# Substitutions in a minibinder against a DUF6265 protein

An arginine on one strand of the target stands out in this site, meeting both hydrophobic and acidic side chains of the starting binder. The target is a DUF6265 domain-containing protein from Burkholderiales, possibly a single domain of it, and the binder has 64 residues. All structures here are predicted, and every outcome comes from scoring their interfaces rather than from measurement.

Target sequence: MKAIATLLPLLLAVTSATAQADPFAPVAWMAGCWAQQNREAGSVEQWMAPAGGLMLGMSRTLKNGRVIEFEFMQIRAEPDGQLSYVAQPQGRPPTVFKLLRRGENEAVFENAAHDFPQRVIYRLAAPDQLAARIEGERKGQPRGIDFAMRRVPCP

Starting binder: VFAFLMRSDPSPLDKMDKVFDVLDDKGVTDEEEKSRVEKDFLDFLLINGGDDAAFDKFLAALKQ

Here is the predicted structure of the unmutated complex.
């Protein structure tokens, strides 16, 4: 009597899990604490890491020991997965800028109906260098204002 | 970053246009100098609001 043992090969299905696109990948590098360059110490911008479809941000500018400006900001994931930058300078009613384009270390948000700026831009120029810019077209001319910031420890 | 809300008062944008025009007329190309002037103008707006006489002094000093 010959017993034929049939060895069934176990096929290990190696599923390549494709990483789901993180809607915050274009901006997650903004998280942390940033000192405004060429400003009085205590002039800062801060961003929380993304959680629950939201990044909260805030900034404060000091001059002569006084607050001259503050801003609340949000970056939201919209239902369609697009990002919005929500600006409330001085706690004023929000202005919304939609993600227009992204690079590995750059995010450009636009509100074409805004008088100025029409674009808010963040770029990570180096691991500790955040280059922000507000820009738009004025009387047919491109205009912009730059805000250079350096990474600092969060309090 | 500071994103202006200009819908109810066009005066800050008109002042900004004048500041940029002065930089263009002087041929300012140094990025550090441009950044300093931009910072000083934002500080002017935040401190002085819509004071046109104070802006005329600011602008006159910039033209020197």
């Amino acid at each position: 009597m010959k017993a034929i043992a049939t060895l069934l090969p176990l096929l290990l299905a190696v599923t390549s899990a494709t990483a789901q696109a993180d809607p915050f990948a274009p901006v997650a590098w903004m998280a942390g604490c940033w000192a405004q360059q060429n400003r009085e110490a205590g002039s800062v911008e801060q961003w929380m890491a993304p959680a629950g479809g939201l990044m909260l941000g805030m900034s404060r500018t000091l001059k002569n020991g006084r607050v001259i400006e503050f801003e609340f900001m949000q970056i939201r994931a919209e239902p369609d997965g697009q990002l919005s930058y929500v600006a409330q300078p001085q706690g004023r009613p929000p202005t919304v800028f939609k993600l227009l384009r992204r690079g590995e270390n750059e995010a450009v948000f636009e509100n074409a109906a805004h008088d100025f700026p029409q674009r808010v831009i963040y770029r990570l120029a180096a691991p500790d260098q955040l280059a922000a810019r507000i820009e738009g077209e004025r009387k047919g001319q491109p205009r912009g204002i730059d805000f250079a910031m350096r990474r600092v420890p969060c309090p | 970053v500071f994103a202006f809300l200009m819908r109810s008062d066009p005066s800050p944008l008109d002042k900004m246009d004048k500041v940029f025009d002065v930089l263009d007329d002087k041929g300012v190309t140094d990025e550090e100098e441009k950044s300093r002037v931009e910072k000083d103008f934002l500080d002017f707006l935040l401190i002085n609001g819509g004071d046109d006489a104070a802006f005329d002094k600011f602008l006159a000093a910039l033209k020197q």

The binder meets the target through its N-terminal loop and two helices. Helix 1 faces target F116, R138 and R143, while helix 2 faces K63, I68, I145 and F147. Each variant is compared with its parent, the best design up to that point.

## V1P

V1P, at the binder's N terminus, is level with the parent by the score and is not kept. Proline retains valine's packing against target Y122, A132 and F147 but loses the backbone hydrogen bonds to E45, Y85 and Y122. The hydrophobic fit may be enough here.

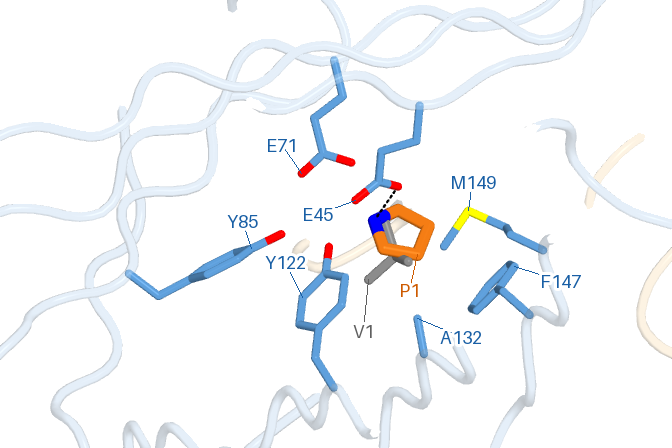
V1P, with the old side chain in gray, the new one in orange, and target residues including E45, Y122 and F147 in blue. These views use one predicted model apiece and draw its polar contacts as dashes; the text counts only contacts that most of the models share.

## F4R

With F4R in the N-terminal loop, the modelled interaction gets weaker, and the parent stands. Phenylalanine lies against target F116, with a backbone hydrogen bond to H114. Arginine also bonds to H114 but rests on target P89, so the lost aromatic pairing is a likely cost.

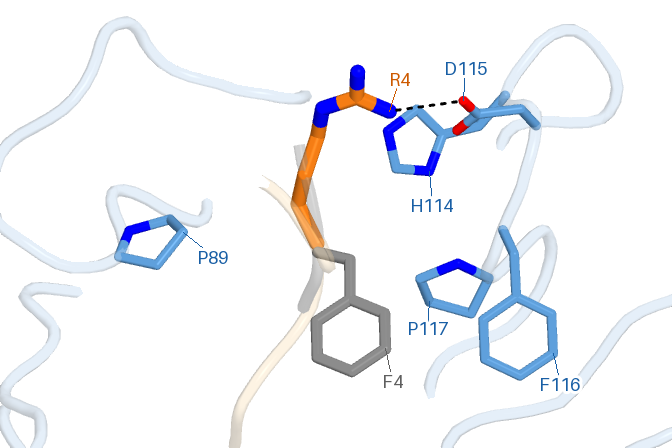
F4R beside target P89, H114 and F116.

## A3L

The loop substitution A3L leaves the score about unchanged and is set aside. Alanine touches target F97 and P117, whereas leucine reaches E71, P89, P117, V120 and I134. Binder M6 gains contacts too, yet the broader packing brings no predicted benefit.

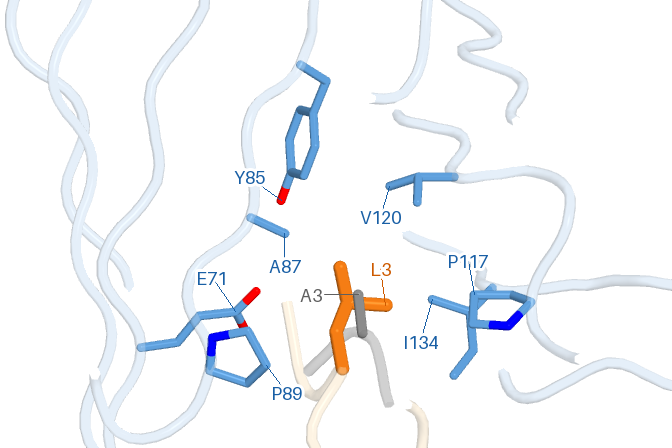
A3L among target E71, P89, P117, V120 and I134.

## K39Y

K39Y, in helix 2, is superior by the score and becomes the parent. Lysine packs only against target R39. Tyrosine keeps that contact, adds target N38 and F147, and hydrogen bonds to the backbone of D146. Its ring and hydroxyl plausibly suit a spot that offers both an aromatic neighbour and an accessible backbone.

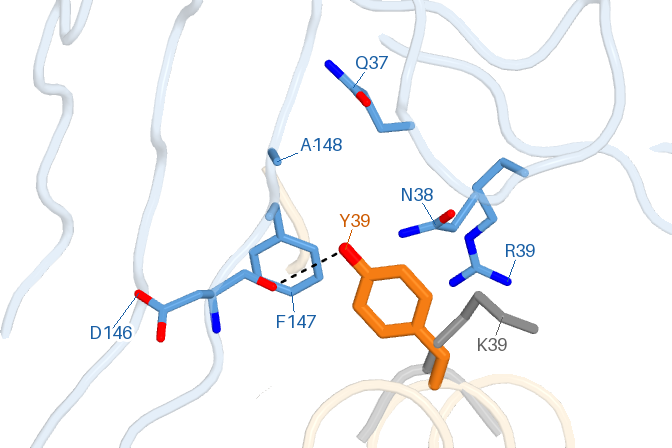
Binder K39Y with target N38, R39, D146 and F147.

## L5K

The loop variant L5K is inferior by the score and is dropped. In this parent, leucine rests on target F116, while lysine only grazes R92, T95 and H114. Binder Y39 also loses its contacts with target D146 and F147, so the cost may be partly local and partly a shift elsewhere in the interface.

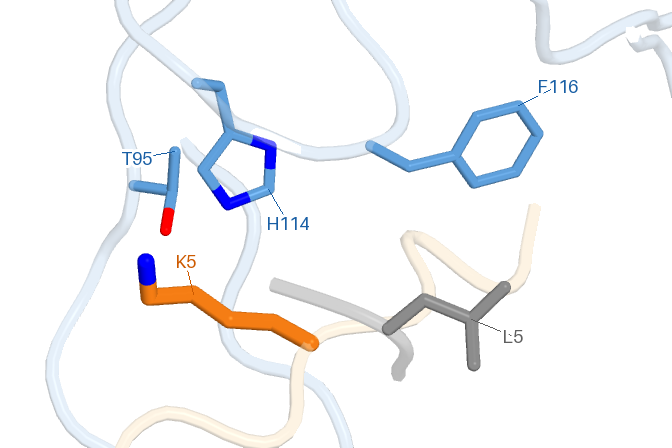
L5K near target T95, H114 and F116.

## M6L and L13Y

When M6L in the loop joins L13Y in helix 1, the modelled interaction gets much weaker, and neither is kept. Methionine contacts target A87, F97, H114 and P117, but its replacement reaches only P89. At binder position 13, tyrosine keeps target R138 and gives up D115 and F116. Either loss of packing could be responsible.

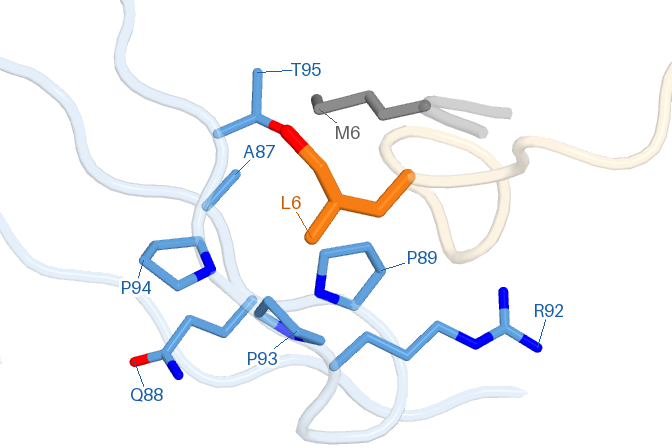
M6L with target A87, P89, R92 and T95.

## A3L and L42F

Pairing A3L with L42F in helix 2 gives a variant inferior by the score, so the parent stays. Binder L3 gains packing around target P89 and P117, while F42 keeps target I145 but loses F147. Since A3L alone is neutral in the starting design, suspicion falls on the phenylalanine, which may be too bulky for this position.

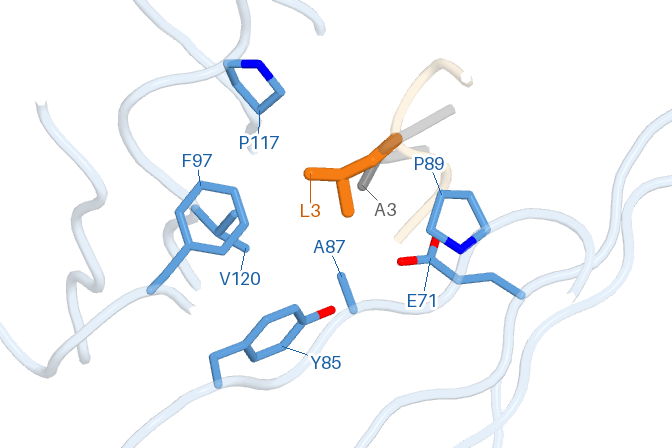
A3L beside target E71, A87, P89, F97 and P117.

## L13K

L13K is far inferior by the score and is rejected. The parent's leucine sits against target D115, F116 and R138. The variant cannot be placed reliably on the target, so its contacts are unknown. A positive charge beside R138, replacing a hydrophobic partner for F116, is a plausible cause.

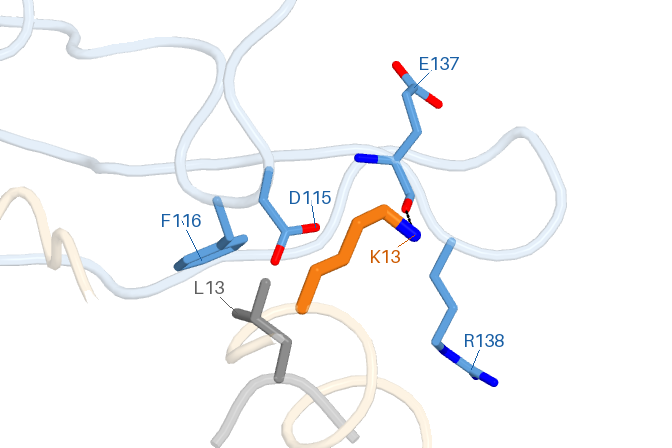
L13K with target D115, F116 and R138.

## D14L and F20V

The modelled interaction gets much weaker with D14L and F20V, both in helix 1, and the pair is discarded. In the parent, D14 forms a salt bridge with target R138, and F20 covers target R143 and I145. The variant's placement is too uncertain to interpret. Removing the charge, the ring or both may account for the result.

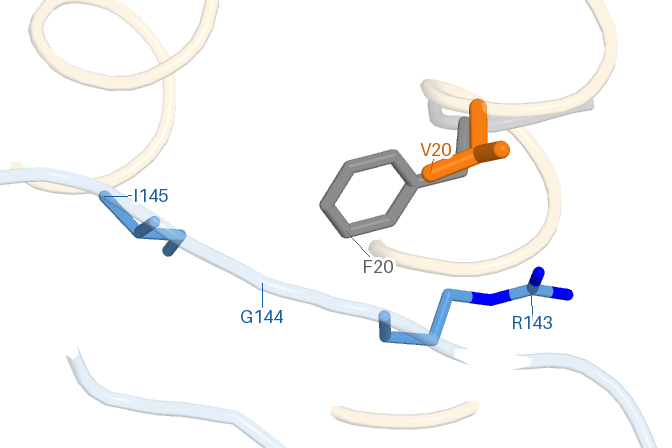
F20V near target R143, G144 and I145.

## L46V

L46V, in helix 2, makes little difference to the score and is not adopted. Leucine touches target I68 and E69, and the shorter valine holds only I68. A smaller hydrophobic side chain appears sufficient here.

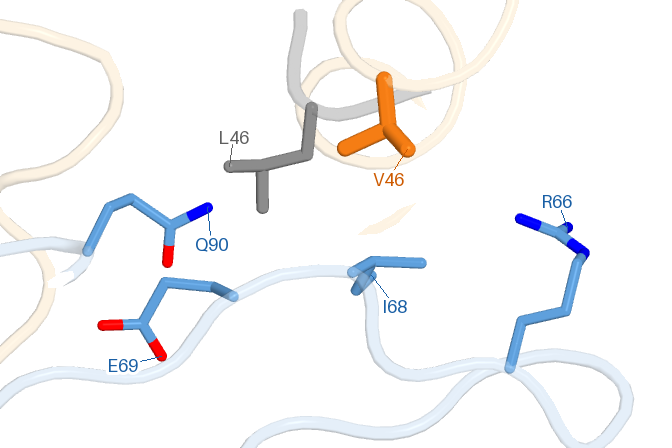
L46V beside target I68 and E69.

## V28I and F44N

With V28I in the loop between the helices and F44N in helix 2, the modelled interaction gets stronger, and both substitutions join K39Y in the parent. Neither position touches the target consistently, before or after. Elsewhere, binder R7 no longer lies close to the like-charged target R92, and binder M6 loses target H114. These contacts do not clearly explain the gain, and neither substitution can be credited alone.

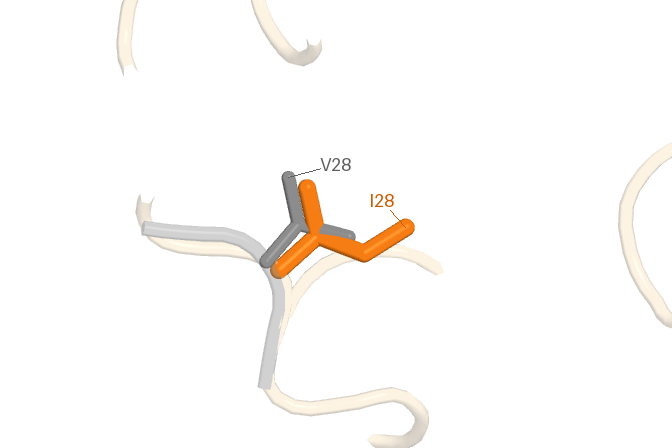
V28I, with no target residue close enough to be drawn.

## F2N and Y39Q

Together, F2N and Y39Q are inferior by the score, and the parent is retained. Binder F2 lies against target E69 and makes a backbone hydrogen bond to E71, whereas asparagine contacts F147 instead. Binder Q39 keeps target R39 but lacks tyrosine's links to D146 and F147. Each substitution removes an aromatic ring and a hydrogen bond, so both may contribute.

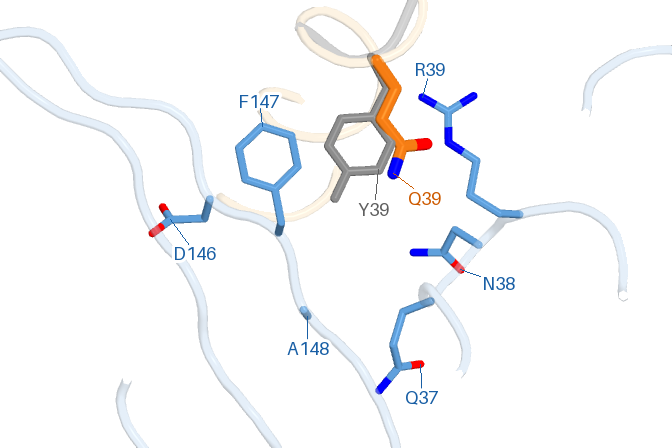
Binder Y39Q with target R39, D146 and F147.

## A3L with V28I, K39Y and F44N in place

On this parent, A3L again scores about the same and is left out. Alanine only skims the target, while leucine packs against target A87, P89, F97, P117, V120 and I134. This hydrophobic patch seems to have room for a larger side chain without rewarding it.

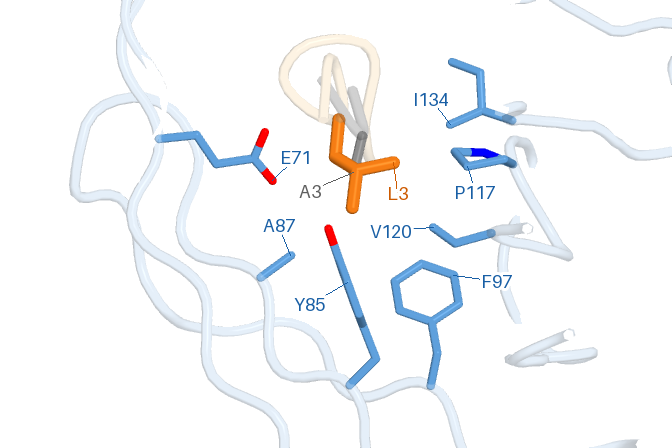
A3L among target A87, F97, P117, V120 and I134.

## M6A

The modelled interaction holds steady with M6A, which is not carried forward. In this parent, methionine contacts only target R92, and alanine makes a glancing contact with D115. The long side chain appears dispensable in this background.

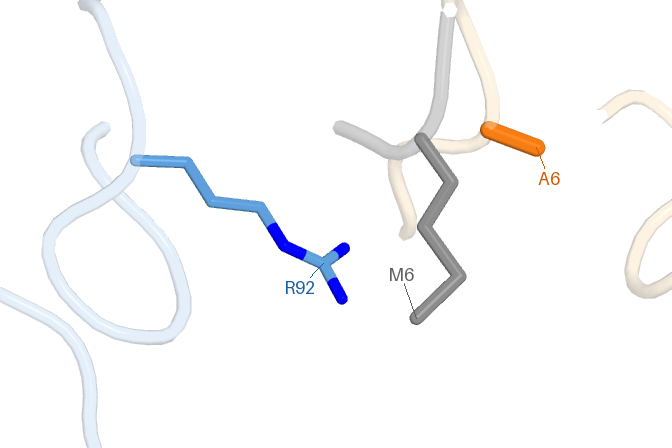
M6A near target R92.

## R7Y

R7Y, in the N-terminal loop, roughly ties with the parent and does not replace it. Arginine rests against target H114, and tyrosine lies against R92 instead. One contact seems to be traded for another of similar worth.

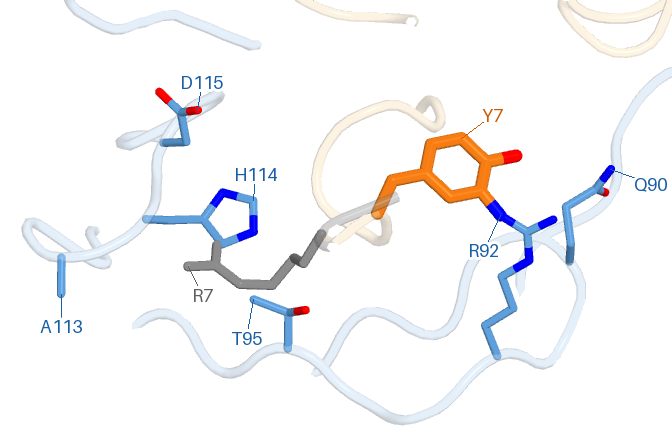
R7Y with target R92, T95 and H114.

## V1P and F2N

Combining V1P with F2N makes the modelled interaction weaker, and neither is retained. Proline again preserves the packing at binder position 1 while losing its hydrogen bonds. Asparagine loses the packing against target E69 and the backbone bond to E71. V1P alone is neutral in the starting design, so F2N is the likelier cause, although the two losses may compound.

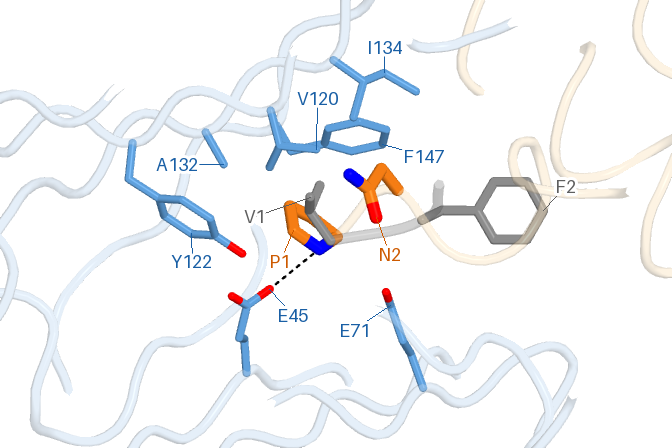
V1P and F2N with target E45, E71, Y122 and F147.

## F4R and L13K

The variant carrying F4R and L13K is far inferior by the score and is discarded. Both positions lose target F116: R4 moves to target P89, while K13 keeps target D115 and bonds to the backbone of E137. Binder D17 also loses its salt bridges to target R138 and K139. Each substitution is unfavorable alone in an earlier parent, consistent with F116 preferring hydrophobic partners.

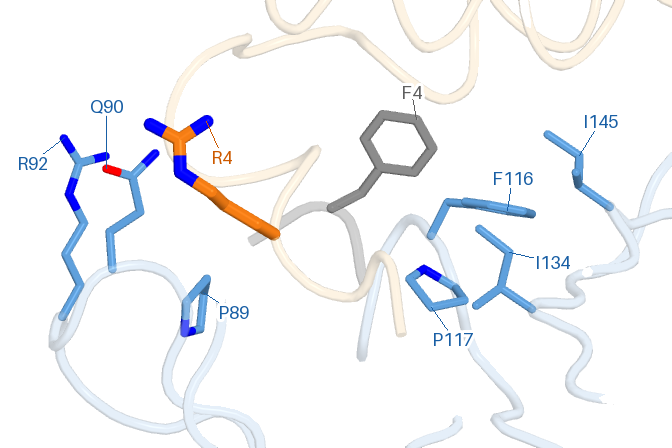
F4R near target P89, R92, F116 and P117.

## R7N and D21E

R7N with D21E produces no clear change in the score, and the parent stands. Asparagine only brushes target H114, where arginine packs. In helix 1, glutamate loses aspartate's salt bridge to target R143. That bridge may be expendable because binder D24 pairs with the same arginine.

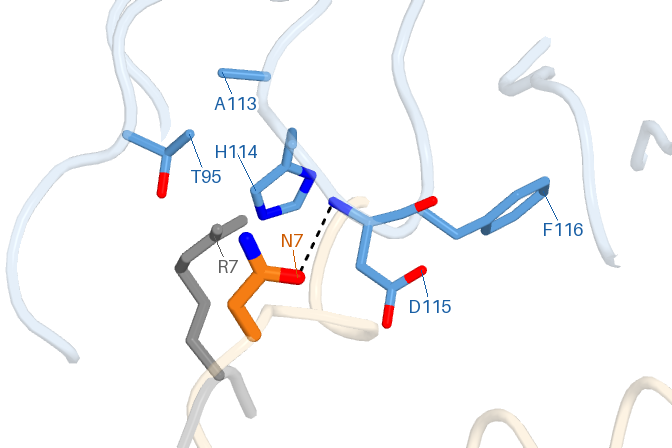
R7N beside target T95, H114 and D115.

## The design with V28I, K39Y and F44N

The best design overall carries V28I, K39Y and F44N. It is far superior to the starting binder by the score, and its interface is predicted with confidence.

Final binder: VFAFLMRSDPSPLDKMDKVFDVLDDKGITDEEEKSRVEYDFLDNLLINGGDDAAFDKFLAALKQ

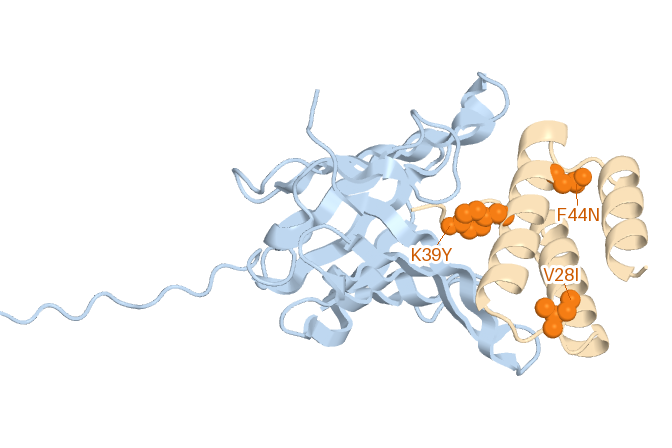
The whole final complex, with the target in pale blue, the binder in pale orange, and the side chains changed by V28I, K39Y and F44N as orange spheres.

## What the target wants from a binder

The predictions favor hydrophobic side chains around target F116, with phenylalanine at binder position 4 and leucine at 5 and 13. In helix 2, they favor tyrosine at 39, reaching target F147 and the backbone of D146, and probably leucine over phenylalanine at 42. Isoleucine at 28 and asparagine at 44 are favored as a pair, for reasons the contacts leave open.

Binder F2, D14 and F20 are best retained, although the evidence for each comes from paired substitutions. The acidic residues of helix 1 complement target R138, K139 and R143. Binder positions 1, 3, 6, 7, 21 and 46 each tolerate at least one alternative without predicted gain.

The clearest thing to avoid is a positive charge at binder position 4, 5 or, above all, 13. Added packing does not by itself strengthen the modelled interaction, as leucine at position 3 shows.